The target is a bacterial anti-sigma factor antagonist.

Target sequence: MKIKSRIDESIAILEIEGSLSSEEKLIFEKEINQYVEKKLNLVLDLSKVTFIDSTTLGSLVKYYSIYRKENKHILMASINRQIYDVFQLTGIAKQIQIFDSTQKAIDFIRGS

Starting nanobody, numbered sequentially along the chain: EVQLVESGGGLVQAGGSLRLSCVASGITISSNILAWYRQPPGNERDWVATIFGDHTRYADSVKGRFTVSRDNAKNTLYLQMNSLEPEDTATYYCWDFNSKIWGQGTLVTVSS

The two are predicted to dock like this:
């Protein structure tokens, strides 16, 4: 798993590549926690994510709760159908907004 | 080596209650996405409920009447079914997302 991160005018953008599995959980959480501490809105670009398991999906739900309590956004961009089906099965698709592209998620945060 | 064994099905009058159990082995249910499905006679399997950590989600047809829960110490998933209707007649299956394993099923018959 690779994570590329950047900040675009107070929005953190994480490009994640590969599988989000339990072996990758610590790396994934370490990266997100730094932006939680900075109180930045977060966009996760999942365009290169091929798989997610229950443990890592649990981490996403935890961060959604943290962001909601802080009145901040955590948004998903560019997920494939397989990952979207998991989000529907668990009900996560109703809680976390999903966008066609990272730019559309950024535009949403800024009120475009 | 993942096994799921459902039990608790039977014949019940409309308006009655049943609790189904699903005992798991080869997985730890506390971190997994687990679901109940049902297959009415002559029909396809329909999703009933999902549990994932502390999150639960229900099909509209059972919302308010069915409750999914788990006992981590017994590695057991439960489905509490109240206010049963004849349309709830089906074979009920538990399912694990990560392994894609189904149980053998338990038959619930609701008589009018």
């Amino acid at each position: 798993m690779k994570i590329k991160s950047r900040i675009d005018e107070s929005i953190a953008i994480l490009e994640i590549e590969g599988s989000l599995s339990s072996e990758e959980k610590l790396i994934f959480e370490k990266e997100i926690n730094q932006y939680v501490e900075k109180k930045l809105n977060l966009v996760l670009d999942l365009s290169k994510v091929t798989f997610i398991d229950s443990t890592t999906l649990g981490s996403l739900v935890k961060y959604y709760s943290i962001y909601r309590k802080e009145n901040k956004h955590i948004l998903m961009a560019s997920i494939n159908r397989q990952i979207y089906d998991v989000f529907q099965l668990t009900g996560i698709a109703k809680q976390i907004q999903i966008f066609d592209s990272t730019q559309k998620a950024i535009d949403f945060i800024r009120g475009s | 080596e993942v096994q799921l064994v459902e039990s608790g099905g039977g014949l019940v009058q409309a308006g009655g209650s049943l609790r189904l159990s699903c005992v798991a082995s080869g997985i730890t249910i506390s971190s997994n996405i687990l679901a109940w499905y049902r297959q009415p006679p002559g029909n396809e399997r329909d999703w009933v409920a999902t549990i994932f950590g502390d999150h639960t989600r229900y099909a509209d047809s059972v919302k308010g009447r069915f409750t999914v829960s788990r006992d981590n110490a017994k590695n057991t998933l439960y489905l509490q079914m109240n206010s049963l209707e004849p349309e709830d007649t089906a074979t009920y299956y538990c399912w694990d997302f990560n392994s894609k394993i189904w149980g053998q099923g338990t038959l619930v018959t609701v008589s009018s």

All structures here were computed, and every verdict on binding rests on scoring those predicted interfaces, not on measurement.

The first design combined S31Y and I33S in the nanobody's CDR1 and was predicted to bind worse than its parent, the starting sequence. Binder S31 had only grazed target S54, while I33 had rested against target S54, L57 and T90. The variant could not be placed reliably on the target. A small polar serine may have covered that partly hydrophobic patch poorly, or the tyrosine may have been too bulky.

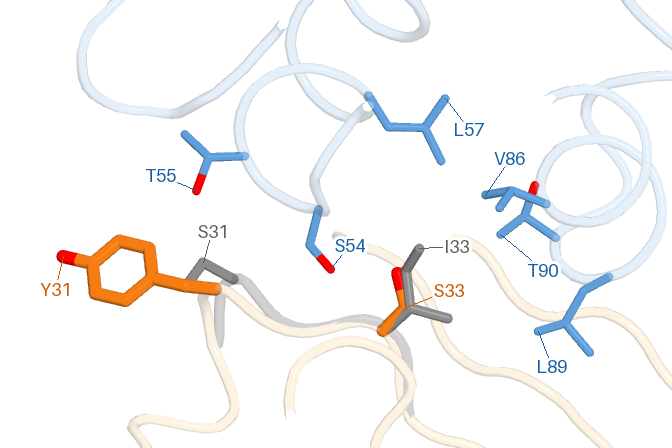
I33S and S31Y laid onto the parent's pose near target S54, L57 and T90, with old side chains gray, new ones orange and target residues blue. These views use one predicted model apiece and draw its polar contacts as dashes; the text follows the consensus of the predictions, so the two can differ.

F52H and H55Y, both in CDR2, were together predicted to be harmful. In the parent, the ring of F52 lay across target S54, L57, G58 and T90, and H55 met target V61. Glycine has no side chain, so a helix bearing one offers room for a flat ring to approach. A more polar histidine may have suited this surface less well, although no dependable complex emerged to show it.

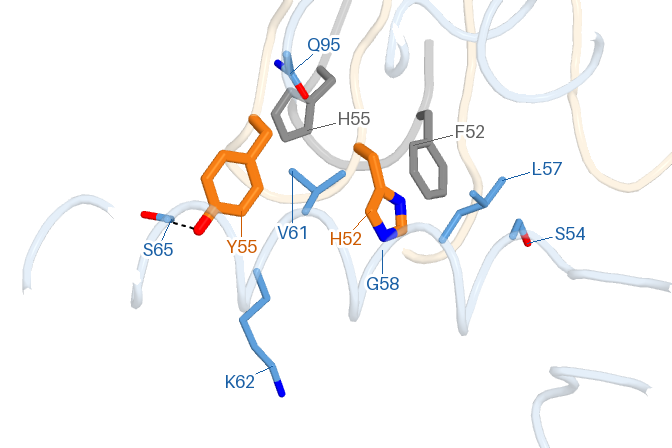
F52H and H55Y beside target S54, L57, G58 and V61.

In CDR3, the pair F97Y and N98R was predicted to be harmless, with no clear gain. Y97 kept the phenylalanine's contact with target V86 and also reached target F51. R98 lay against F51 too, whereas N98 had merely brushed target D53 and S54. Hydrogen bonds appeared from the binder's N32 backbone to target S54 and from binder R57 to the target's L89 backbone, while binder F52 lost touch with target G58. The added contacts brought no net benefit, and the parent was retained.

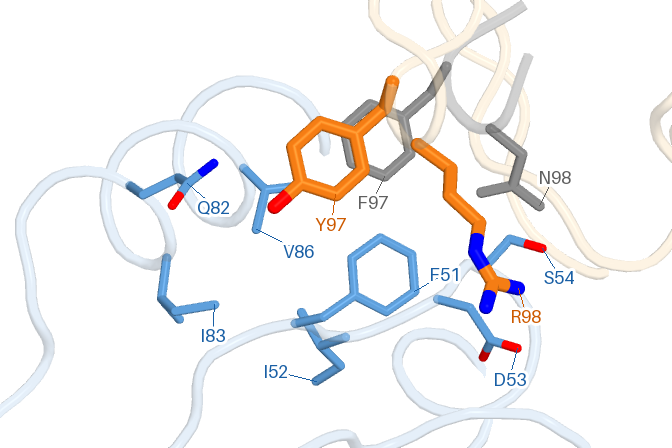
F97Y and N98R with target F51, D53, S54 and V86.

With I33F in CDR1 and R57Q in CDR2, the nanobody was predicted to bind worse. The parent's R57 had hydrogen-bonded to the backbone of target Q88 and leaned on T90 and G91, though it also brought its positive charge near target K94. Glutamine removed that charge but shortened the side chain, and phenylalanine demanded more room beside target L57 and T90. With the variant's position uncertain, neither mutation could be singled out.

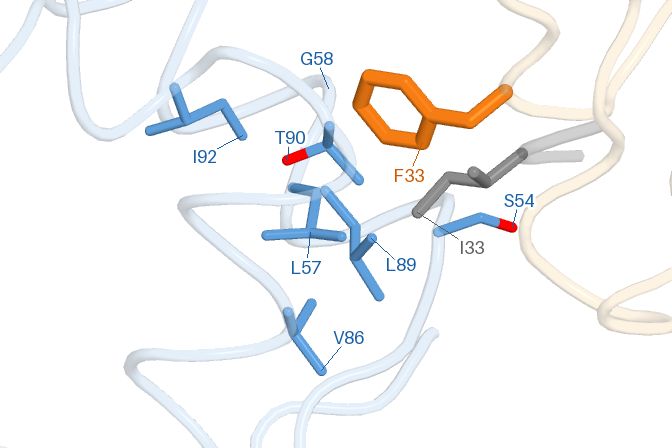
I33F among target S54, L57, L89 and T90.

S31N in CDR1 and N98Q in CDR3 left predicted binding about the same. N31 formed hydrogen bonds with target S54, including one between the two backbones, and the longer Q98 reached target F51. The binder's N32 backbone also bonded to S54, and F97 picked up target L89. Exposed polar groups must give up water to bond with each other, which may explain why the new bonds counted for little. The parent stayed in place.

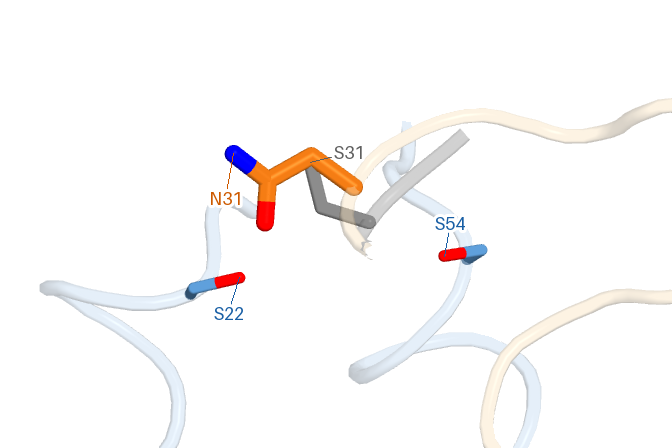
S31N near target S22 and S54, with the old binder laid onto the new pose.

The combination of I33V and N98I was predicted to be harmful. Valine trimmed one carbon from the side chain facing target S54, L57 and T90, while isoleucine put a branched hydrocarbon where asparagine had skirted target D53 and S54. That polar edge might have been a poor home for isoleucine, but the model settled on no convincing arrangement.

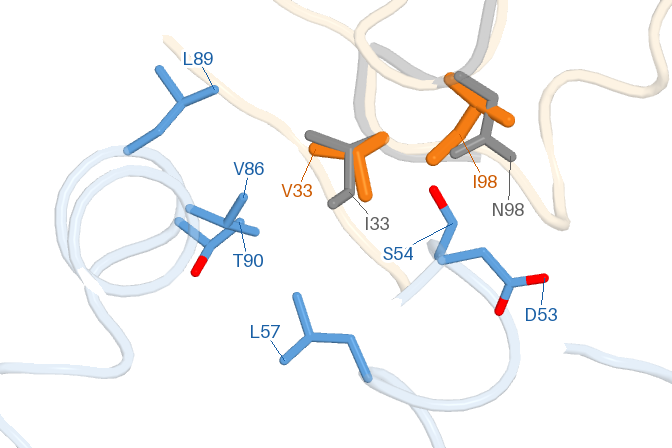
I33V and N98I laid onto the parent's pose, near target D53, S54, L57 and T90.

A design carrying R57P and N98T was predicted to bind worse and yielded no trustworthy complex. Proline could not reproduce the arginine's long reach toward target Q88, and its ring restricts the backbone, so it may have disturbed CDR2. Threonine simultaneously placed a branched side chain near target D53 and S54, with unknown effect.

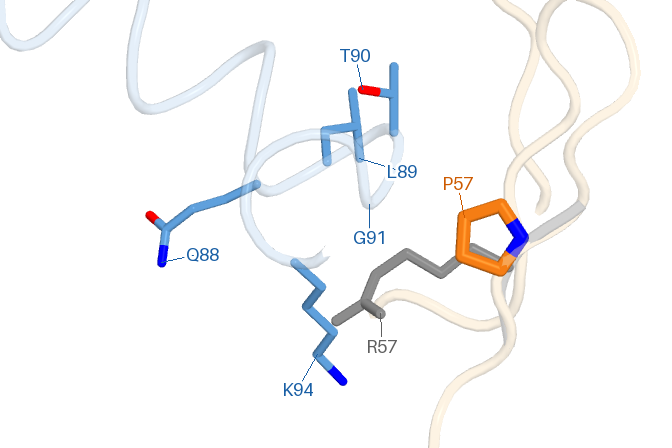
R57P laid onto the parent's pose beside target Q88, T90, G91 and K94.

I33F together with F52S was predicted to be harmful. Both parental residues had touched target S54, L57 and T90, so these mutations enlarged one side chain and nearly erased the other on a shared surface. The binding mode became uncertain, suggesting that a ring at binder position 33 could not stand in for the one at 52.

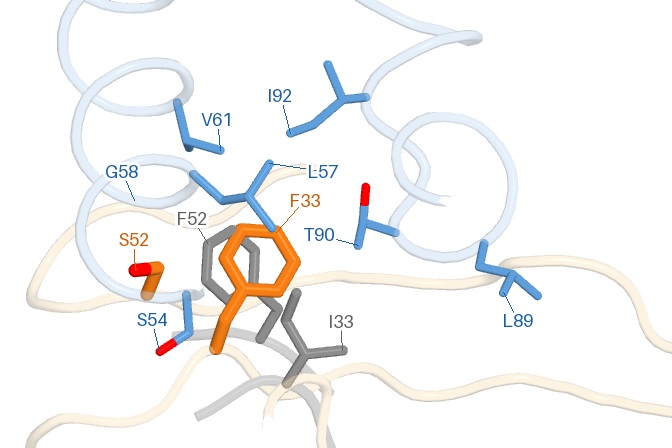
I33F and F52S facing target S54, L57, G58 and T90.

S31G and R57E gave a design predicted to bind worse. Glycine removed the small side chain near target S54, and glutamate reversed the charge near target K94. The reversal might look attractive, but glutamate cannot donate the hydrogen bond that an arginine side chain can offer to a backbone carbonyl such as that of target Q88. No reliable pose was found in which to look for a salt bridge.

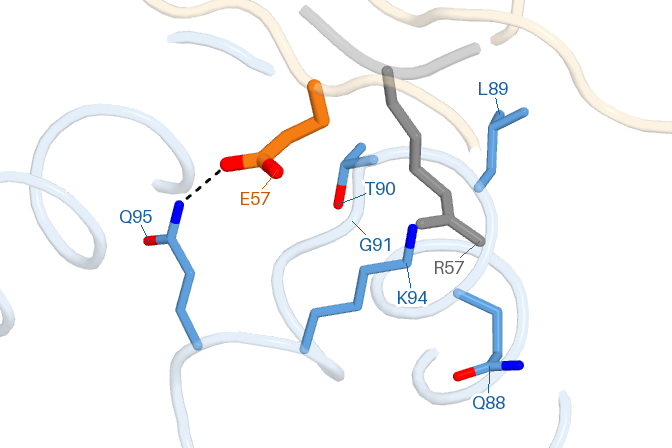
R57E near target Q88, T90, G91 and K94.

The mutations F52I and F97V were jointly predicted to be harmful. They replaced the ring over target L57 and G58, and the ring against target V86, with smaller branched side chains. Both positions remained hydrophobic, yet the complex was poorly defined. Shape and reach probably mattered at one or both sites.

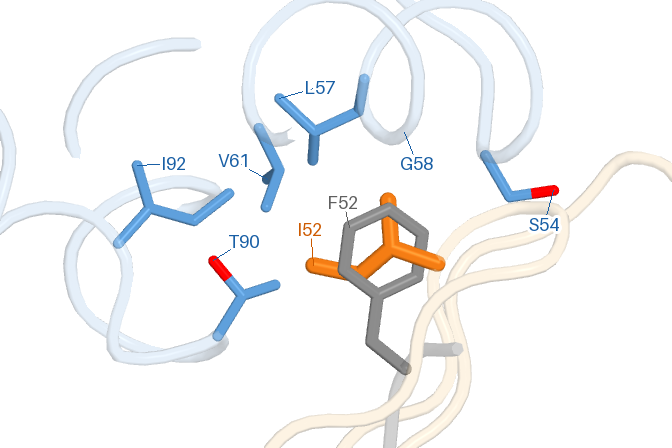
F52I with target S54, L57, G58 and T90.

Changing CDR2 through F52L and R57H led to worse predicted binding. Leucine lacked the flat face that F52 had presented to target G58, and histidine was probably too short to follow arginine to the target's Q88 backbone. These remained inferences from the parent, since the variant had no credible placement.

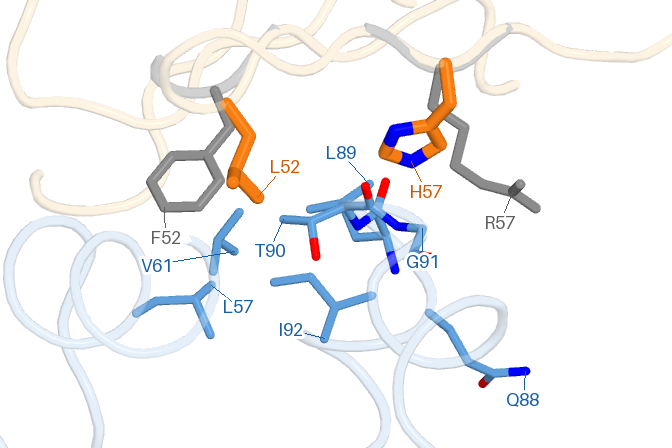
R57H and F52L laid onto the parent's pose near target L57, Q88, T90 and G91.

Pairing S31G with H55K was predicted to be harmful, and again the docking was unresolved. Besides removing the serine near target S54, this design exchanged the compact ring on target V61 for a flexible, positively charged chain. The neighbouring target K62 could have made that charge unwelcome.

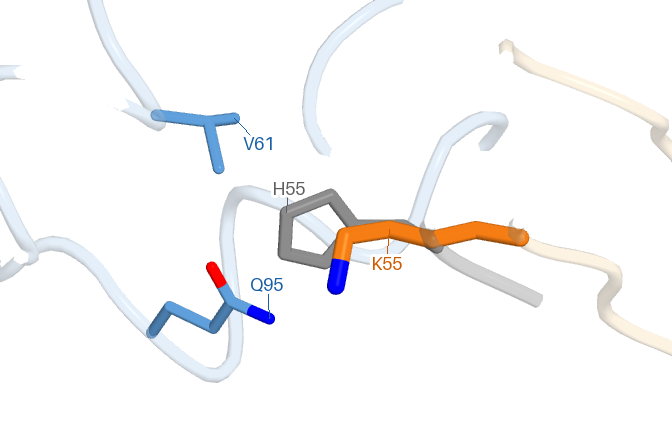
H55K beside target V61 and Q95.

The design with F52S and F97L was predicted to bind worse. Serine gave up most of the surface that F52 had laid on the target helix around L57 and G58, while leucine altered the shape presented to target V86. As in the earlier design that removed both rings, no well-supported complex remained.

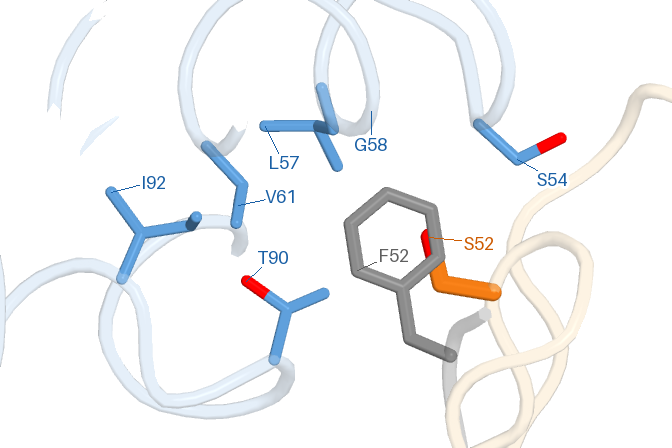
F52S opposite target S54, L57, G58 and T90.

For S31V with F52L, the prediction was also worse binding. Valine added a branched nonpolar group near target S54, and leucine again displaced the ring over target G58. The pose was too uncertain to interpret, but every design lacking F52 had fared poorly, which pointed to that ring's importance even though it was never mutated alone.

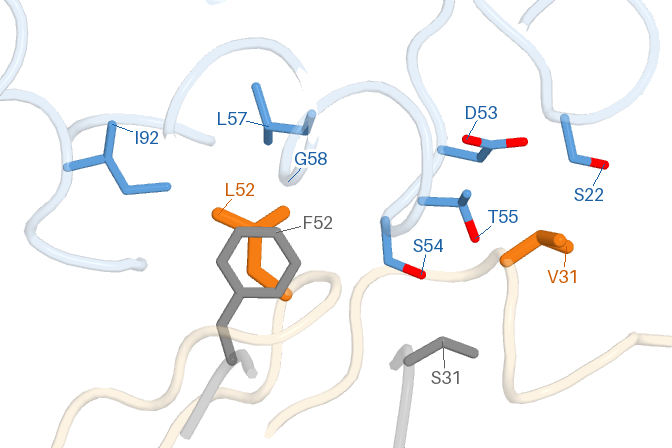
F52L and S31V near target D53, S54, L57 and G58.

S31G and I33V, brought together in CDR1, were predicted to bind far better, and this design became the parent. G31 made a backbone-to-backbone hydrogen bond with target S54. V33 kept the contact with S54 but met target V86 and L89 in place of L57 and T90. Binder R57 now bonded to the target's L89 backbone, and F97 gained contact with L89.

Smaller side chains may have let CDR1 settle more snugly against the target. Similar hydrogen bonds had appeared before without benefit, so they were unlikely to be the whole explanation. Each mutation had also appeared with other partners in designs that fared worse, so the credit belonged to the pair.

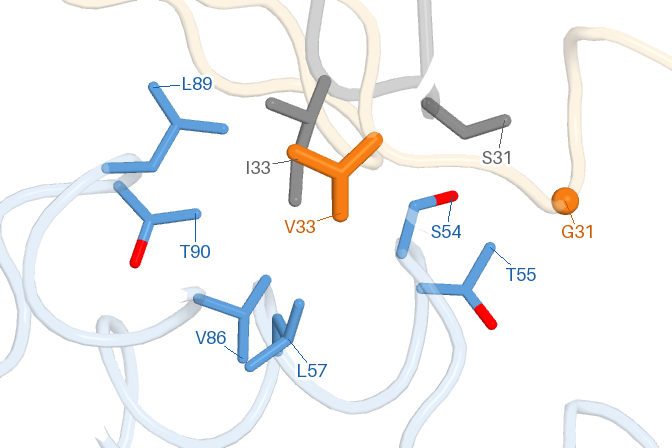
I33V and S31G with target S54, L57, V86, L89 and T90.

On this new parent, H55E and F97L were predicted to be harmful. H55 had touched target G58 and V61 and hydrogen-bonded to the G58 backbone. E55 kept V61, met target K62 and bonded to target S65 instead. L97 retained only V86 from the target's D85, V86 and L89, which the phenylalanine had covered.

The nanobody also shifted. Framework Y37 touched target L89 and bonded to its backbone, and W47 reached target T90, but V33 left target V86 and L89 and the binder's S30 backbone lost its bond to target S54. Thinner coverage around V86 may have contributed to the decline.

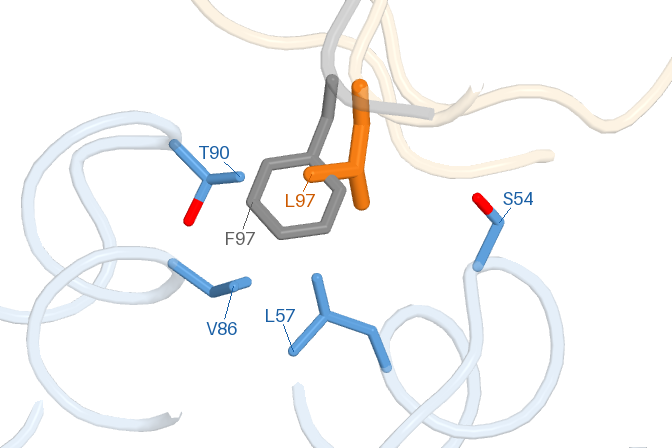
F97L near target S54, L57, V86 and T90, with the old binder laid onto the new pose.

I29L in CDR1 with H55E in CDR2 was predicted to bind far worse, leaving no reliable pose. I29 had made no consistent contact with the target, so any effect there was probably indirect, through the shape of the loop. Glutamate again removed the histidine that had fitted against target G58 and V61. Its presence in both of these weaker designs cast suspicion on it without isolating it.

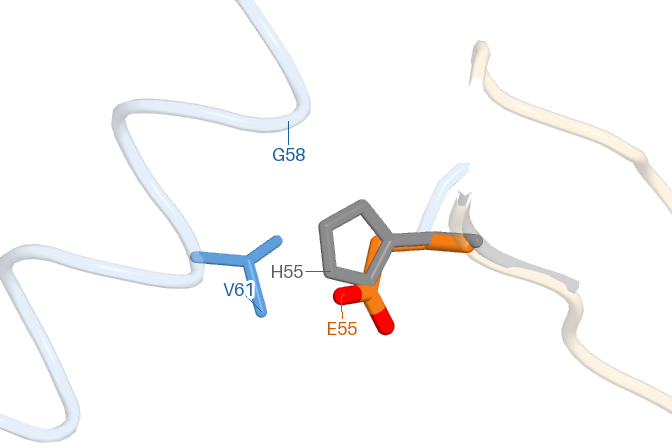
H55E laid onto the parent's pose beside target G58 and V61.

R57L in CDR2 and K100R in CDR3 were predicted to be very helpful, and the design was carried forward as the parent. Binder R57 had bonded to the target's L89 backbone and lain along T90 and G91, close to the like charge of K94. Binder L57 instead nestled among target V61, Y64, I92 and Q95. R100 lightly touched target V86 and L89, where the lysine had made no steady contact.

The pose moved, with framework Y37 bonding to the target's L89 backbone and W47 meeting target T90 and G91. Binder V33 lost target V86 and L89, and S30 lost its bond to target S54. Much the same exchange had accompanied H55E and F97L, so it hardly explained the gain. Burying leucine in a largely hydrophobic patch while removing a charge near K94 was a likelier reason, though K100R may have contributed.

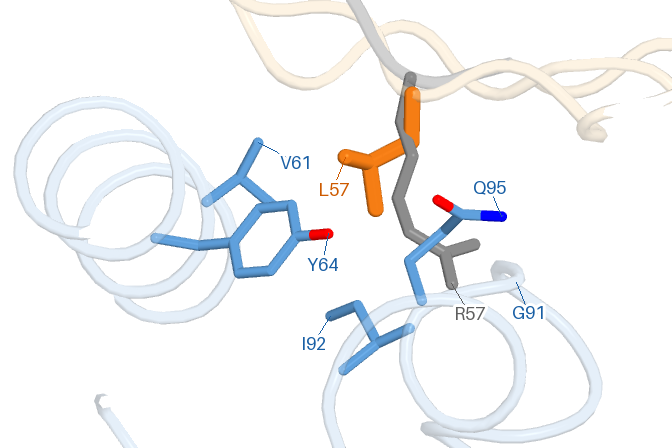
R57L among target V61, Y64, I92 and Q95, with the old binder laid onto the new pose.

The reversion L57R, accompanied by N98S, was predicted to bind far worse. It returned a long, charged side chain to the position facing target V61, Y64 and I92, and the complex could no longer be modelled with confidence. Because N98 had only skimmed target S54, losing the leucine was the more plausible cause, although a role for the serine could not be excluded.

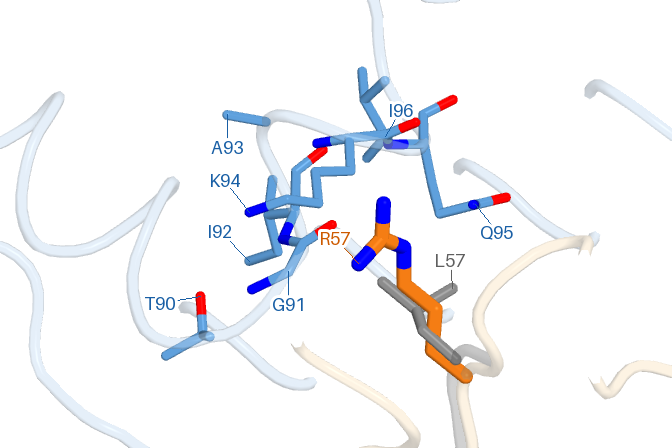
L57R laid onto the parent's pose near target G91, I92, K94 and Q95.

The best design overall carried S31G, I33V, R57L and K100R. It had a confidently modelled interface and was predicted to bind far better than the starting nanobody.

Final sequence: EVQLVESGGGLVQAGGSLRLSCVASGITISGNVLAWYRQPPGNERDWVATIFGDHTLYADSVKGRFTVSRDNAKNTLYLQMNSLEPEDTATYYCWDFNSRIWGQGTLVTVSS

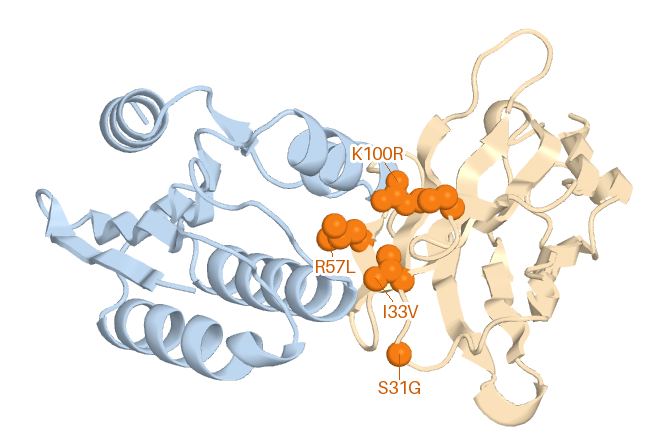
The final complex, with the target pale blue, the binder pale orange and the side chains that differ from the start shown as orange spheres.

For this target, the predictions favor a binder that covers the largely nonpolar surface formed by target L57, G58, V61, Y64, V86, L89, T90 and I92. In CDR2, they favor phenylalanine at 52 over target L57 and G58, histidine at 55 against target V61 and K62, and leucine at 57 among target V61, Y64 and I92. In CDR3, they favor an aromatic ring at 97 near target V86, with W95 against target L89. In CDR1, the preferred combination is small, with glycine at 31 and valine at 33 near target S54.

The target's exposed backbone supplies the main polar anchors in the final model. Binder Y37 bonds to it at L89, and W47 and T50 at T90, while the backbone of binder Y58 bonds to target Q95. These binder residues were never varied. Position 98 tolerated long polar side chains without a net gain, and arginine at 100 was tested only alongside leucine at 57.

The predictions argue against removing the rings at binder positions 52 and 97, putting a bulky ring or a serine at 33, or placing a charged side chain at 55 or 57, bearing in mind that all mutations were tested in pairs. They favor well-fitted hydrophobic contact over simply adding hydrogen bonds at the rim.